Fitting a minibinder to a Bacteroidales acyltransferase

The starting design is a 69-residue minibinder whose four helices form a small fold set against a largely hydrophobic, helical surface of an acyltransferase from Bacteroidales.

Target sequence: MGVLDKLWHNRWIIRALIPSVIFNFRHLPFSQAARLPILLRKARLRNCSGKFIFNCPVRFGLVKFGVNNVSLYPDSGITLENRGKIVFNGYLSVGNASAISVGETGVLEFGEKVIATSSLKIACYHSIKLNDNILIGWDCMMIDTDFHKLKYTDQKRYSKGYGSIAVGSNTWVANNCKLYKNSTIPENCVIGADTIIHGPVDCQPYSLITTEISTIVKTVGIYHDKDDDEINIIRN

Starting design: SDDDEEIEFMMNPAFLYNTILFALGASKEELQKGLDEFKKAFAGTKSERLKRKARKHIAQMEKEIAKLQ

The two are predicted to dock like this:
């Protein structure tokens, strides 16, 4: 298949071509940028002053942002902000209606062969690692910070307010899952639809993980003091 | 401005064509032909900044082409 035939067969690449070329040469060393490893479709770029790092050989289209995967969503591409570090270890596809924000202190790492179908939201202000061979269904959210600390009522003491997220290799995260700070999922698991995780999941590989919906009082004597500047973890 | 000249450089049809050929795995001969057209496209530019960018790009691309079989 010749060069022109490849472009015609993948007509969405033609629409993405100029923004992608500019992005690669602005953000990557020449030997990587010349391969055009990062393809952007309908990308809204916000402050991408951070680092984009490949820990793997690059090739044309190794990383795709904003792919029009799921017709349930508009062909709205992706919003991408990176003030910290995004690390790529191989093939990545992030579908339409997605948004990724990496704060100045954030490290977002993708393993080999990570596919998010559509409507993935990532707010990485500390550390989020997706390991190898991960499939993410639509409407998933991964947020490693509360953006604000909670304050204990009995003394001037604060919650930590952030924590790492890690998803083990060969794991499927089904649609509409929410992974909050301190979420660690073992390898070879399935996260059932509508699952909410906000702490380590200590289970064997080859487990189906889901959420039992109930309301509990986990902690008392705690509040959000909006007038206390010391609760702010993230500063734009 | 520097940003305006950088964008002008990257939007040049010869630059885009040569970059696409390389990224999509064109033959060494096709790449050299594309680079020759790139050289022509920038041979008459009056901007010293664009001249420097073009010379640097040519050197870098020749290095990458030399790595091919």
């Amino acid at each position: 298949m010749g060069v022109l035939d490849k472009l015609w067969h993948n007509r969405w690449i033609i629409r993405a071509l100029i923004p992608s070329v500019i992005f690669n040469f602005r953000h990557l060393p020449f030997s990587q940028a010349a391969r055009l490893p990062i393809l952007l479709r309908k990308a809204r770029l916000r402050n991408c002053s951070g680092k984009f790092i490949f820990n793997c050989p690059v090739r044309f289209g190794l990383v795709k942002f904003g792919v029009n995967n799921v017709s349930l969503y508009p062909d709205s591409g992706i919003t991408l902000e990176n003030r910290g570090k995004i690390v790529f270890n191989g093939y990545l596809s992030v579908g339409n209606a997605s948004a990724i924000s990496v704060g100045e202190t954030g490290v977002l790492e993708f393993g080999e062969k990570v596919i998010a179908t559509s409507s993935l939201k990532i707010a990485c202000y500390h550390s989020i690692k997706l390991n190898d061979n991960i499939l993410i269904g639509w409407d998933c959210m991964m947020i490693d910070t509360d953006f604000h600390k909670l304050k204990y009522t009995d003394q001037k003491r604060y919650s930590k307010g952030y924590g790492s997220i890690a998803v083990g290799s060969n794991t499927w995260v089904a649609n509409n899952c929410k992974l909050y700070k301190n979420s660690t999922i073992p390898e070879n698991c399935v996260i059932g639809a509508d699952t909410i995780i906000h702490g380590p999941v200590d289970c064997q590989p080859y487990s189906l993980i889901t959420t039992e919906i109930s309301t509990i009082v986990k902690t008392v004597g705690i509040y959000h003091d909006k007038d206390d500047d010391e609760i702010n973890i993230i500063r734009n | 401005s520097d940003d305006d000249e950088e964008i002008e450089f990257m939007m040049n049809p010869a630059f885009l064509y040569n970059t696409i050929l390389f990224a999509l795995g064109a033959s060494k001969e096709e790449l050299q032909k594309g680079l020759d057209e790139f050289k022509k496209a920038f041979a008459g530019t009056k901007s010293e900044r664009l001249k420097r960018k073009a010379r640097k790009h040519i050197a870098q691309m020749e290095k990458e082409i030399a790595k091919l079989q």

All structures and binding effects here are computed rather than measured. Target residues are always labelled as such, and the rest belong to the binder.

Helix 2 supplies much of the interface, laying Phe15, Leu16, Thr19, Ile20, Phe22, Ala23 and Leu24 along the target. From helix 1, Met10 reaches target Ile22 and Phe25. On helix 4, His57, Gln60, Met61 and Glu64 gather around target Phe30. Each round mutates the working design, meaning the best so far, and is compared with it.

Q: In round 1, what does Thr19→Val + Gln60→Asn do?

A: It scores far above the start and becomes the working design. Valine replaces threonine's hydroxyl with a methyl, keeping target Phe25 and trading target Leu36 for target Val21. Asn60, a carbon shorter than glutamine, still meets target Phe30. Elsewhere, Met11 gains target Ile18 and Met10 loses target Phe25. Neither mutation can be credited alone.

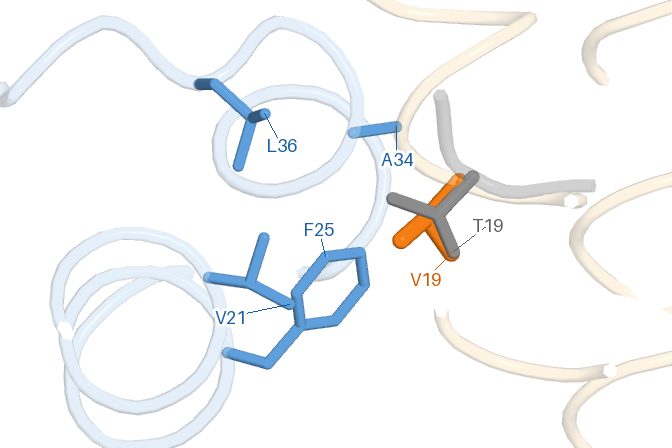
Thr19→Val beside target Val21, Phe25 and Leu36, with the old side chain gray, the new one orange and target residues blue. Throughout, dashed lines are the polar contacts of just the one model drawn; the text counts only contacts that most of the models share.

Q: How does Asp3→Glu + Asn60→Ala fare in round 2?

A: It is predicted to bind far more weakly. Asp3 only grazed target Arg26, while Asn60 lay against target Phe30. Alanine may be too short to cover that ring, but the variant cannot be placed reliably, so its contacts are unknown.

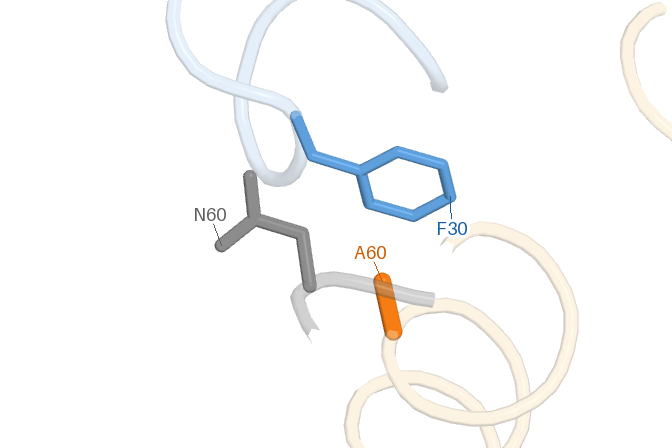
Asn60→Ala beside target Phe30.

Q: Round 3 tries Asn60→Gln + Met61→Leu. What follows?

A: The variant scores far below the working design. Both original residues touched target Phe30, and no dependable binding arrangement emerges for their replacements. Glutamine reached that ring in the starting design, so branched leucine may fit poorly, though undoing Asn60 could also matter.

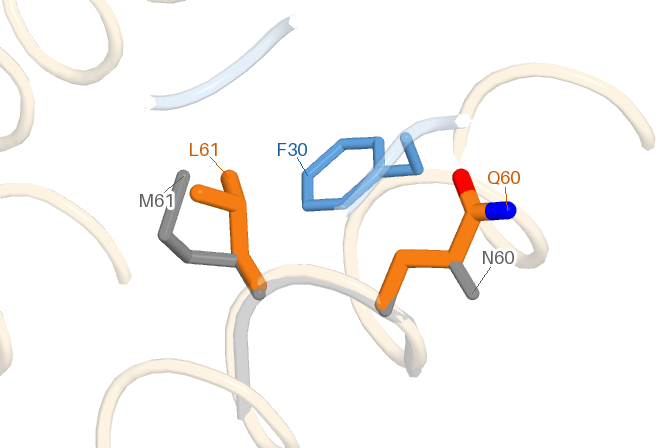
Asn60→Gln + Met61→Leu by target Phe30, with the variant overlaid on the earlier design's pose.

Q: What comes of Ile20→Val + Leu24→Ile in round 4?

A: Predicted binding is far weaker. Ile20 rested on target Leu17, whereas the smaller valine only brushes target Leu7, Ile14 and Leu17. Ile24 gives up leucine's contact with target Phe60, and Val19 shifts from target Val21 to target Leu36. Both replacements are hydrophobic, which suggests that reach and shape matter here too.

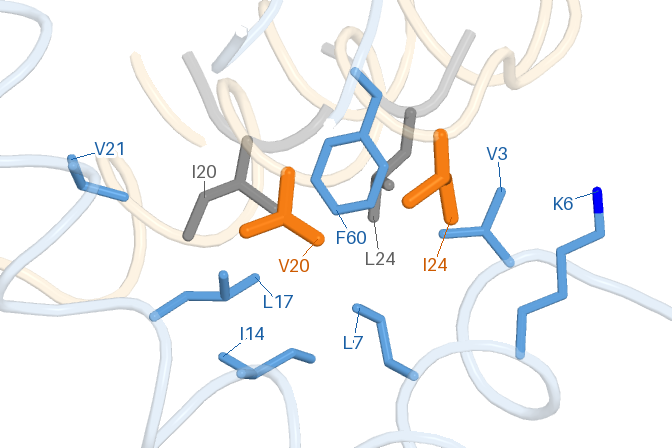
Ile20→Val + Leu24→Ile among target Leu7, Ile14, Leu17 and Phe60.

Q: Where does Glu6→Phe + Phe38→Met land in round 5?

A: It scores above the working design, and both mutations carry forward. Glu6 hardly reached target Arg26, but Phe6 lies against target Phe25 and Arg26, both natural partners for an aromatic ring. Ile7 gains target Ile22, Met10 regains target Phe25, and Phe15 picks up target Val21 as Val19 loses it. Position 38 on helix 3 makes no lasting target contact either way, so Phe6 is the likelier contributor, though it is not tested alone.

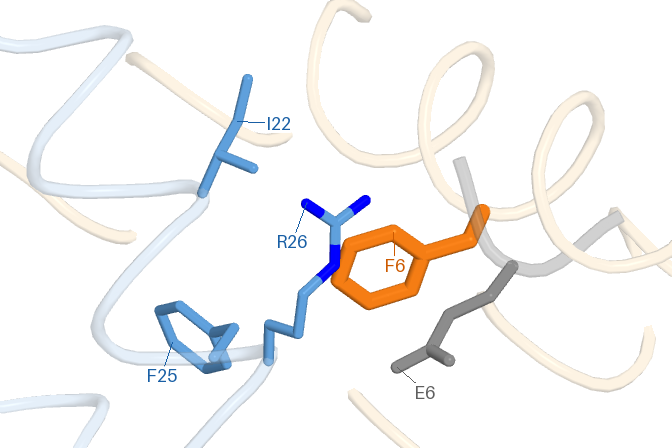
Glu6→Phe beside target Ile22, Phe25 and Arg26.

Q: What does round 6 show for Met10→Leu + Met11→Trp?

A: The pair is predicted to bind far more weakly. Met10 covered target Ile22 and Phe25, and Met11 touched target Ile18. Flexible methionines may follow this surface better than a branched chain and a bulky ring, but the new placement is too uncertain to tell.

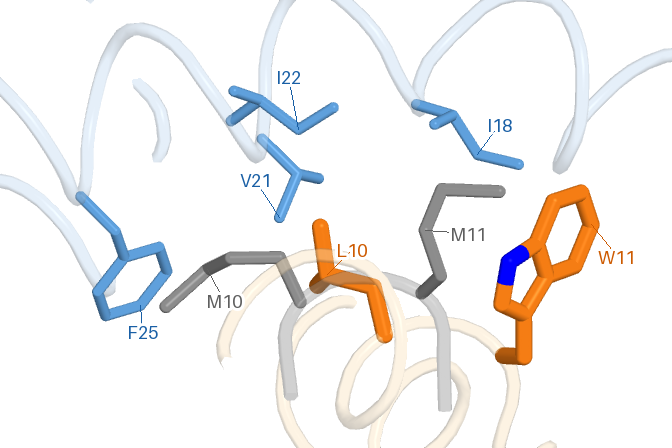
Met10→Leu + Met11→Trp near target Ile18, Ile22 and Phe25.

Q: In round 7, what is the effect of Ile20→Gln + Glu64→Asp?

A: It scores far below the working design. Ile20 sat against target Ile14 and Leu17, a greasy setting for a polar amide. Glu64 touched target Phe30 and Ser31 and formed a salt bridge with target Arg35, which the shorter aspartate might not reach. Both explanations are inferences, since the variant has no trustworthy pose.

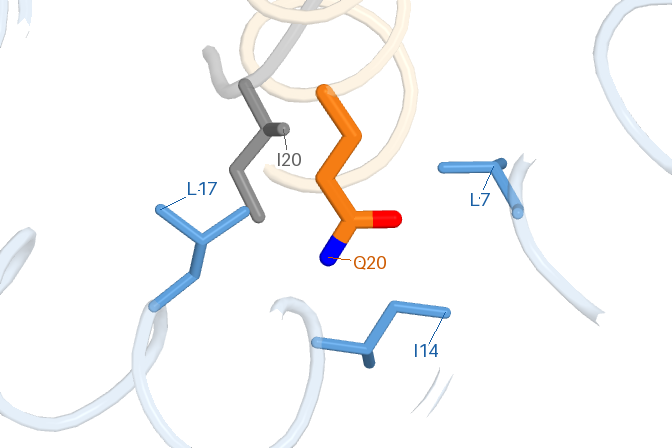
Ile20→Gln beside target Leu7, Ile14 and Leu17.

Q: Round 8 brings Val19→Thr + Leu31→Ile. How does it compare?

A: It is predicted to bind more tightly and becomes the working design. The restored threonine touches target Phe25 and Leu36, just as valine did, and neither residue at position 31 stays in contact with the target. The contacts do not explain the gain.

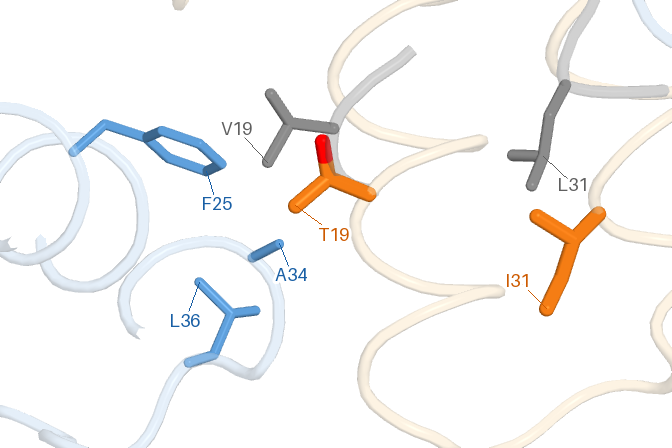
Val19→Thr + Leu31→Ile, with target Phe25, Ala34 and Leu36.

Q: What happens with Phe22→His + Leu35→Ala in round 9?

A: The variant scores far below the working design and cannot be positioned with confidence. Phe22 lay on target Ala34 and Arg35, where a smaller, more polar ring may pack less well. Leu35 had no lasting target contact, but trimming it could loosen the binder's own fold.

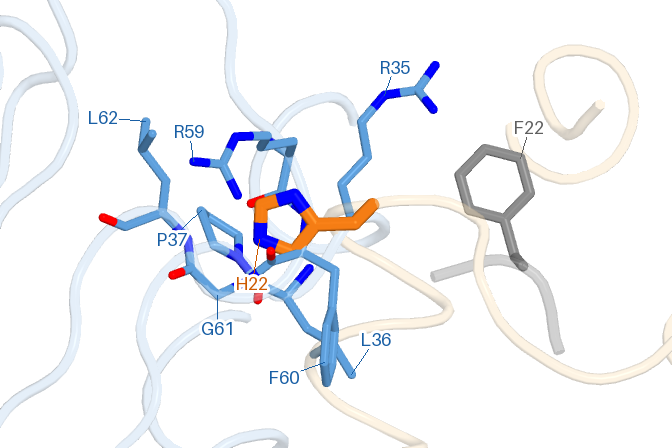
Phe22→His near target Arg35, Leu36 and Phe60, with the variant overlaid on the earlier design's pose.

Q: How does round 10 turn out, with Met10→Leu + Thr45→Ala?

A: Modelled binding is far weaker. Leucine keeps methionine's contacts with target Ile22 and Phe25, and loop position 45 stays off the interface. Asp3 loses its salt bridge to target Arg26, perhaps reflecting a small shift of helix 1.

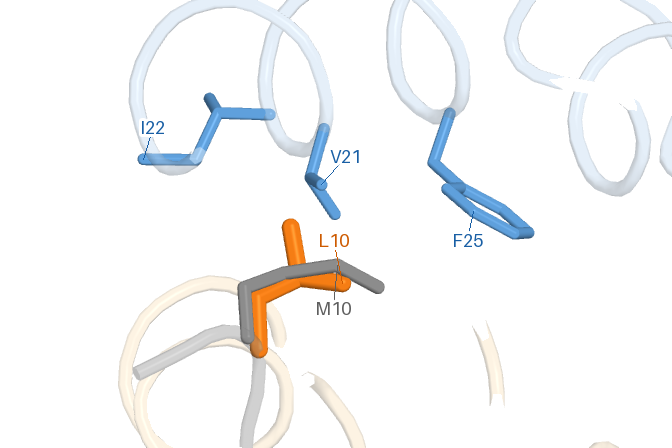
Met10→Leu beside target Val21, Ile22 and Phe25.

Q: What does Tyr17→Trp + Ala23→Gly do in round 11?

A: It scores below the working design. Tyr17 lay across target Val3, Lys6, Leu7 and Ile14, while tryptophan merely skims target Val3 and Leu7. Ala23 nestled against target Arg35 and Leu36, but glycine makes only glancing contacts and tends to destabilize helices. Thr19, Ile20 and Leu21 gain target Val21, Leu7 and Val3 respectively, apparently too little to compensate, as Leu16 also loses target Ile14 and Glu37 loses target Val3.

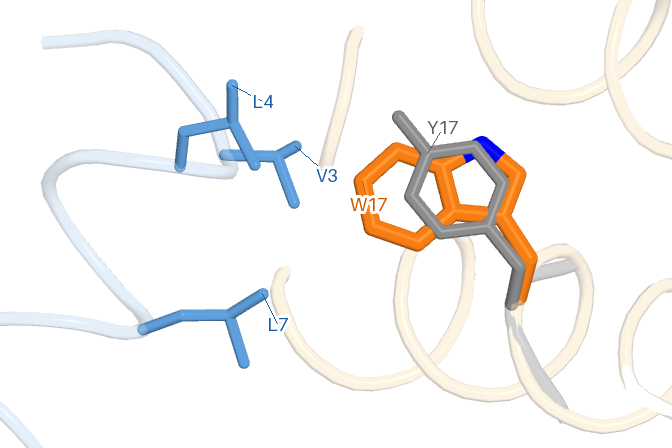
Tyr17→Trp near target Val3, Leu4 and Leu7, with the old binder overlaid on the new pose.

Q: Round 12 tests Phe22→Tyr + Gly34→His. What results?

A: Binding is predicted to be far weaker, and the pose is uncertain. Tyrosine adds a hydroxyl to the ring that met target Ala34 and Arg35, while histidine adds bulk where Gly34 just grazed target Val3. Either addition might crowd its surroundings.

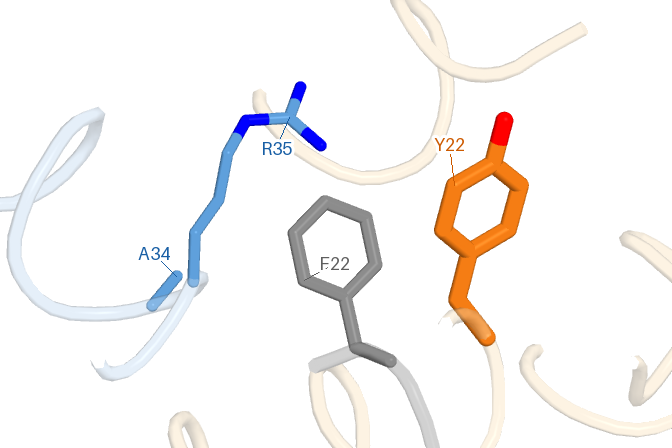
Phe22→Tyr by target Ala34 and Arg35, with the variant overlaid on the earlier design's pose.

Q: Where does Met10→Leu + Thr19→Val stand in round 13?

A: It scores far below the working design. Position 10 still touches target Ile22 and Phe25, and position 19 still touches target Phe25 and Leu36, so the contacts leave the drop unexplained. Valine was part of a large gain in round 1, which puts more suspicion on leucine.

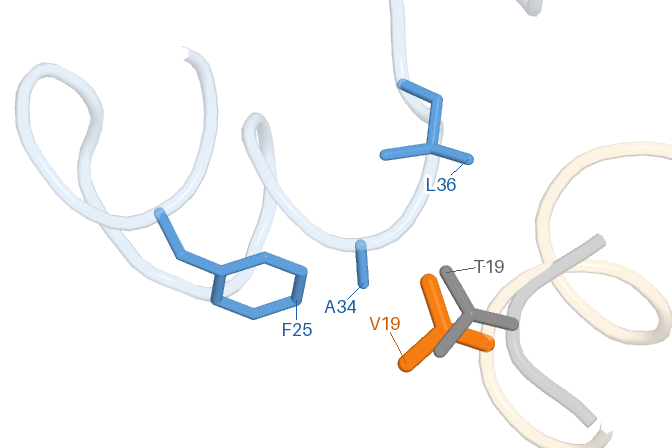
Thr19→Val beside target Phe25, Ala34 and Leu36.

Q: In round 14, what comes of Phe22→His + Met61→Phe?

A: The expected binding is far weaker, with no reliable placement. Histidine again replaces the hydrophobic ring on target Ala34 and Arg35, and a rigid ring replaces flexible methionine at target Phe30. The parallel with round 9 points toward position 22 without clearing position 61.

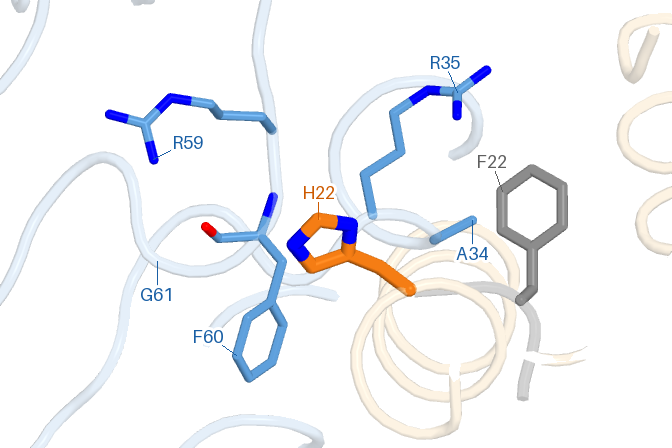
Phe22→His near target Ala34, Arg35 and Phe60, with the variant overlaid on the earlier design's pose.

Q: How does Met10→Leu + Met61→Phe fare in round 15?

A: This combination scores far below the working design. Leu10 keeps target Ile22 and Phe25, and Phe61 keeps target Phe30, but Phe15 loses target Val21. Leu10 has now fared badly with several different partners, suggesting that methionine's unbranched shape matters even when the same neighbors are touched.

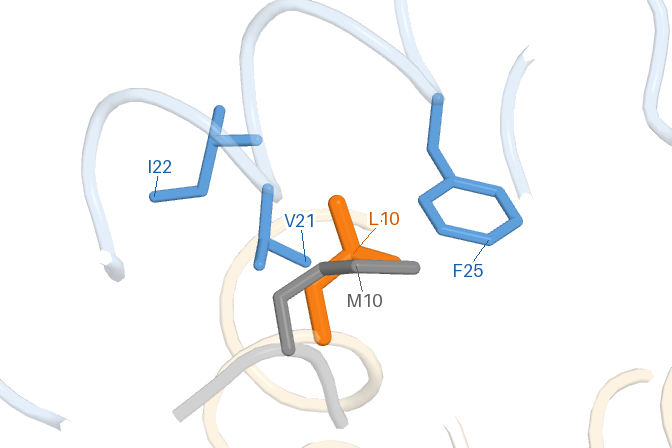
Met10→Leu with target Val21, Ile22 and Phe25.

Q: What does round 16 give for Met10→Gln + Ala14→Gly?

A: It is predicted to bind far more weakly. Glutamine, similar to methionine in length but polar, keeps target Ile22 and loses target Phe25. Glycine drops Ala14's faint touch on target Leu7 and may loosen helix 2. Ala23 gains target Phe60, but Asp3's salt bridge to target Arg26 disappears.

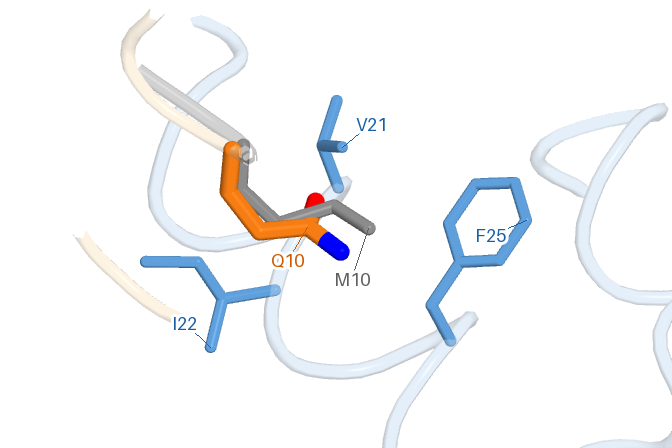
Met10→Gln beside target Val21, Ile22 and Phe25.

Q: Round 17 introduces Phe6→Ala + Glu37→Asp. What is the effect?

A: The variant scores far below the working design. Alanine loses the ring's contacts with target Phe25 and Arg26, and the shorter Asp37 no longer holds target Val3. Asp3 also loses its salt bridge, and Tyr17 leaves target Lys6. This fits a useful role for Phe6, though the mutations cannot be separated.

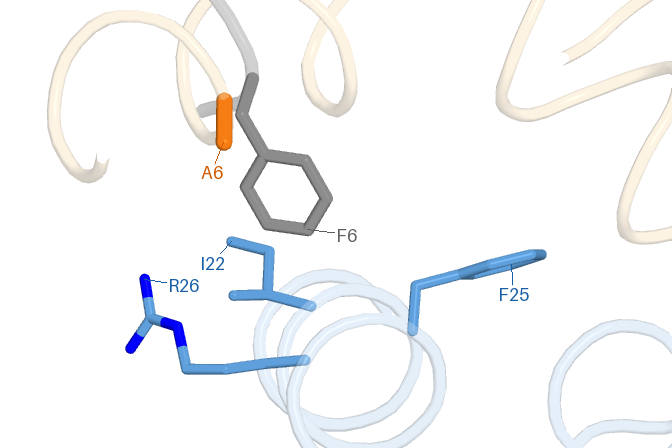
Phe6→Ala beside target Ile22, Phe25 and Arg26.

Q: What happens with Phe22→Val + Leu24→Ser in round 18?

A: Computed binding is far weaker, and no convincing pose emerges. Phe22 covered target Ala34 and Arg35, and Leu24 met target Phe60. Short valine and small, polar serine probably offer too little nonpolar surface to replace them.

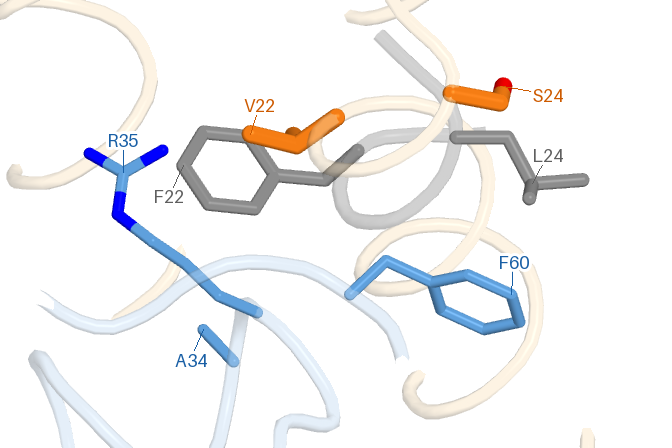
Phe22→Val + Leu24→Ser near target Ala34, Arg35 and Phe60, with the variant overlaid on the earlier design's pose.

The best design overall is the one from round 8. It scores far above the start, and its interface is predicted with confidence. It carries Glu6→Phe + Leu31→Ile + Phe38→Met + Gln60→Asn, with position 19 back to threonine.

Final design: SDDDEFIEFMMNPAFLYNTILFALGASKEEIQKGLDEMKKAFAGTKSERLKRKARKHIANMEKEIAKLQ

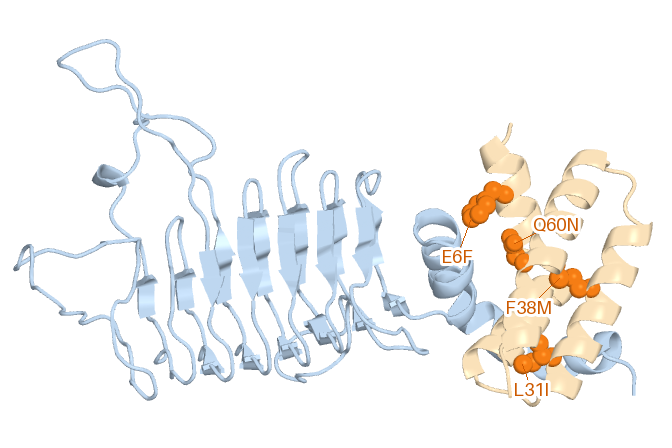
The whole final complex, with the target pale blue, the binder pale orange and side chains that differ from the start as orange spheres.

The predictions favor a mostly hydrophobic helix 2 with closely fitted shapes: Tyr17 across target Val3, Lys6, Leu7 and Ile14, Ile20 on target Ile14 and Leu17, Phe22 on target Ala34 and Arg35, and Leu24 on target Phe60. Phe15 and Leu16, never mutated, cover target Val21, while the small Thr19 and Ala23 meet target Leu36.

On helix 1, they favor an aromatic ring at position 6 and flexible methionine at position 10 around target Phe25, with acidic Asp3 paired to target Arg26. On helix 4, they favor keeping His57, Asn60, Met61 and Glu64 around target Phe30.

Because mutations always come in pairs here, each individual preference is an inference. With that limit, the predictions argue against branching or polarity at position 10, replacing Phe22 or Met61, putting glycine in helix 2, and using shorter or more polar side chains at positions 6, 20 and 24.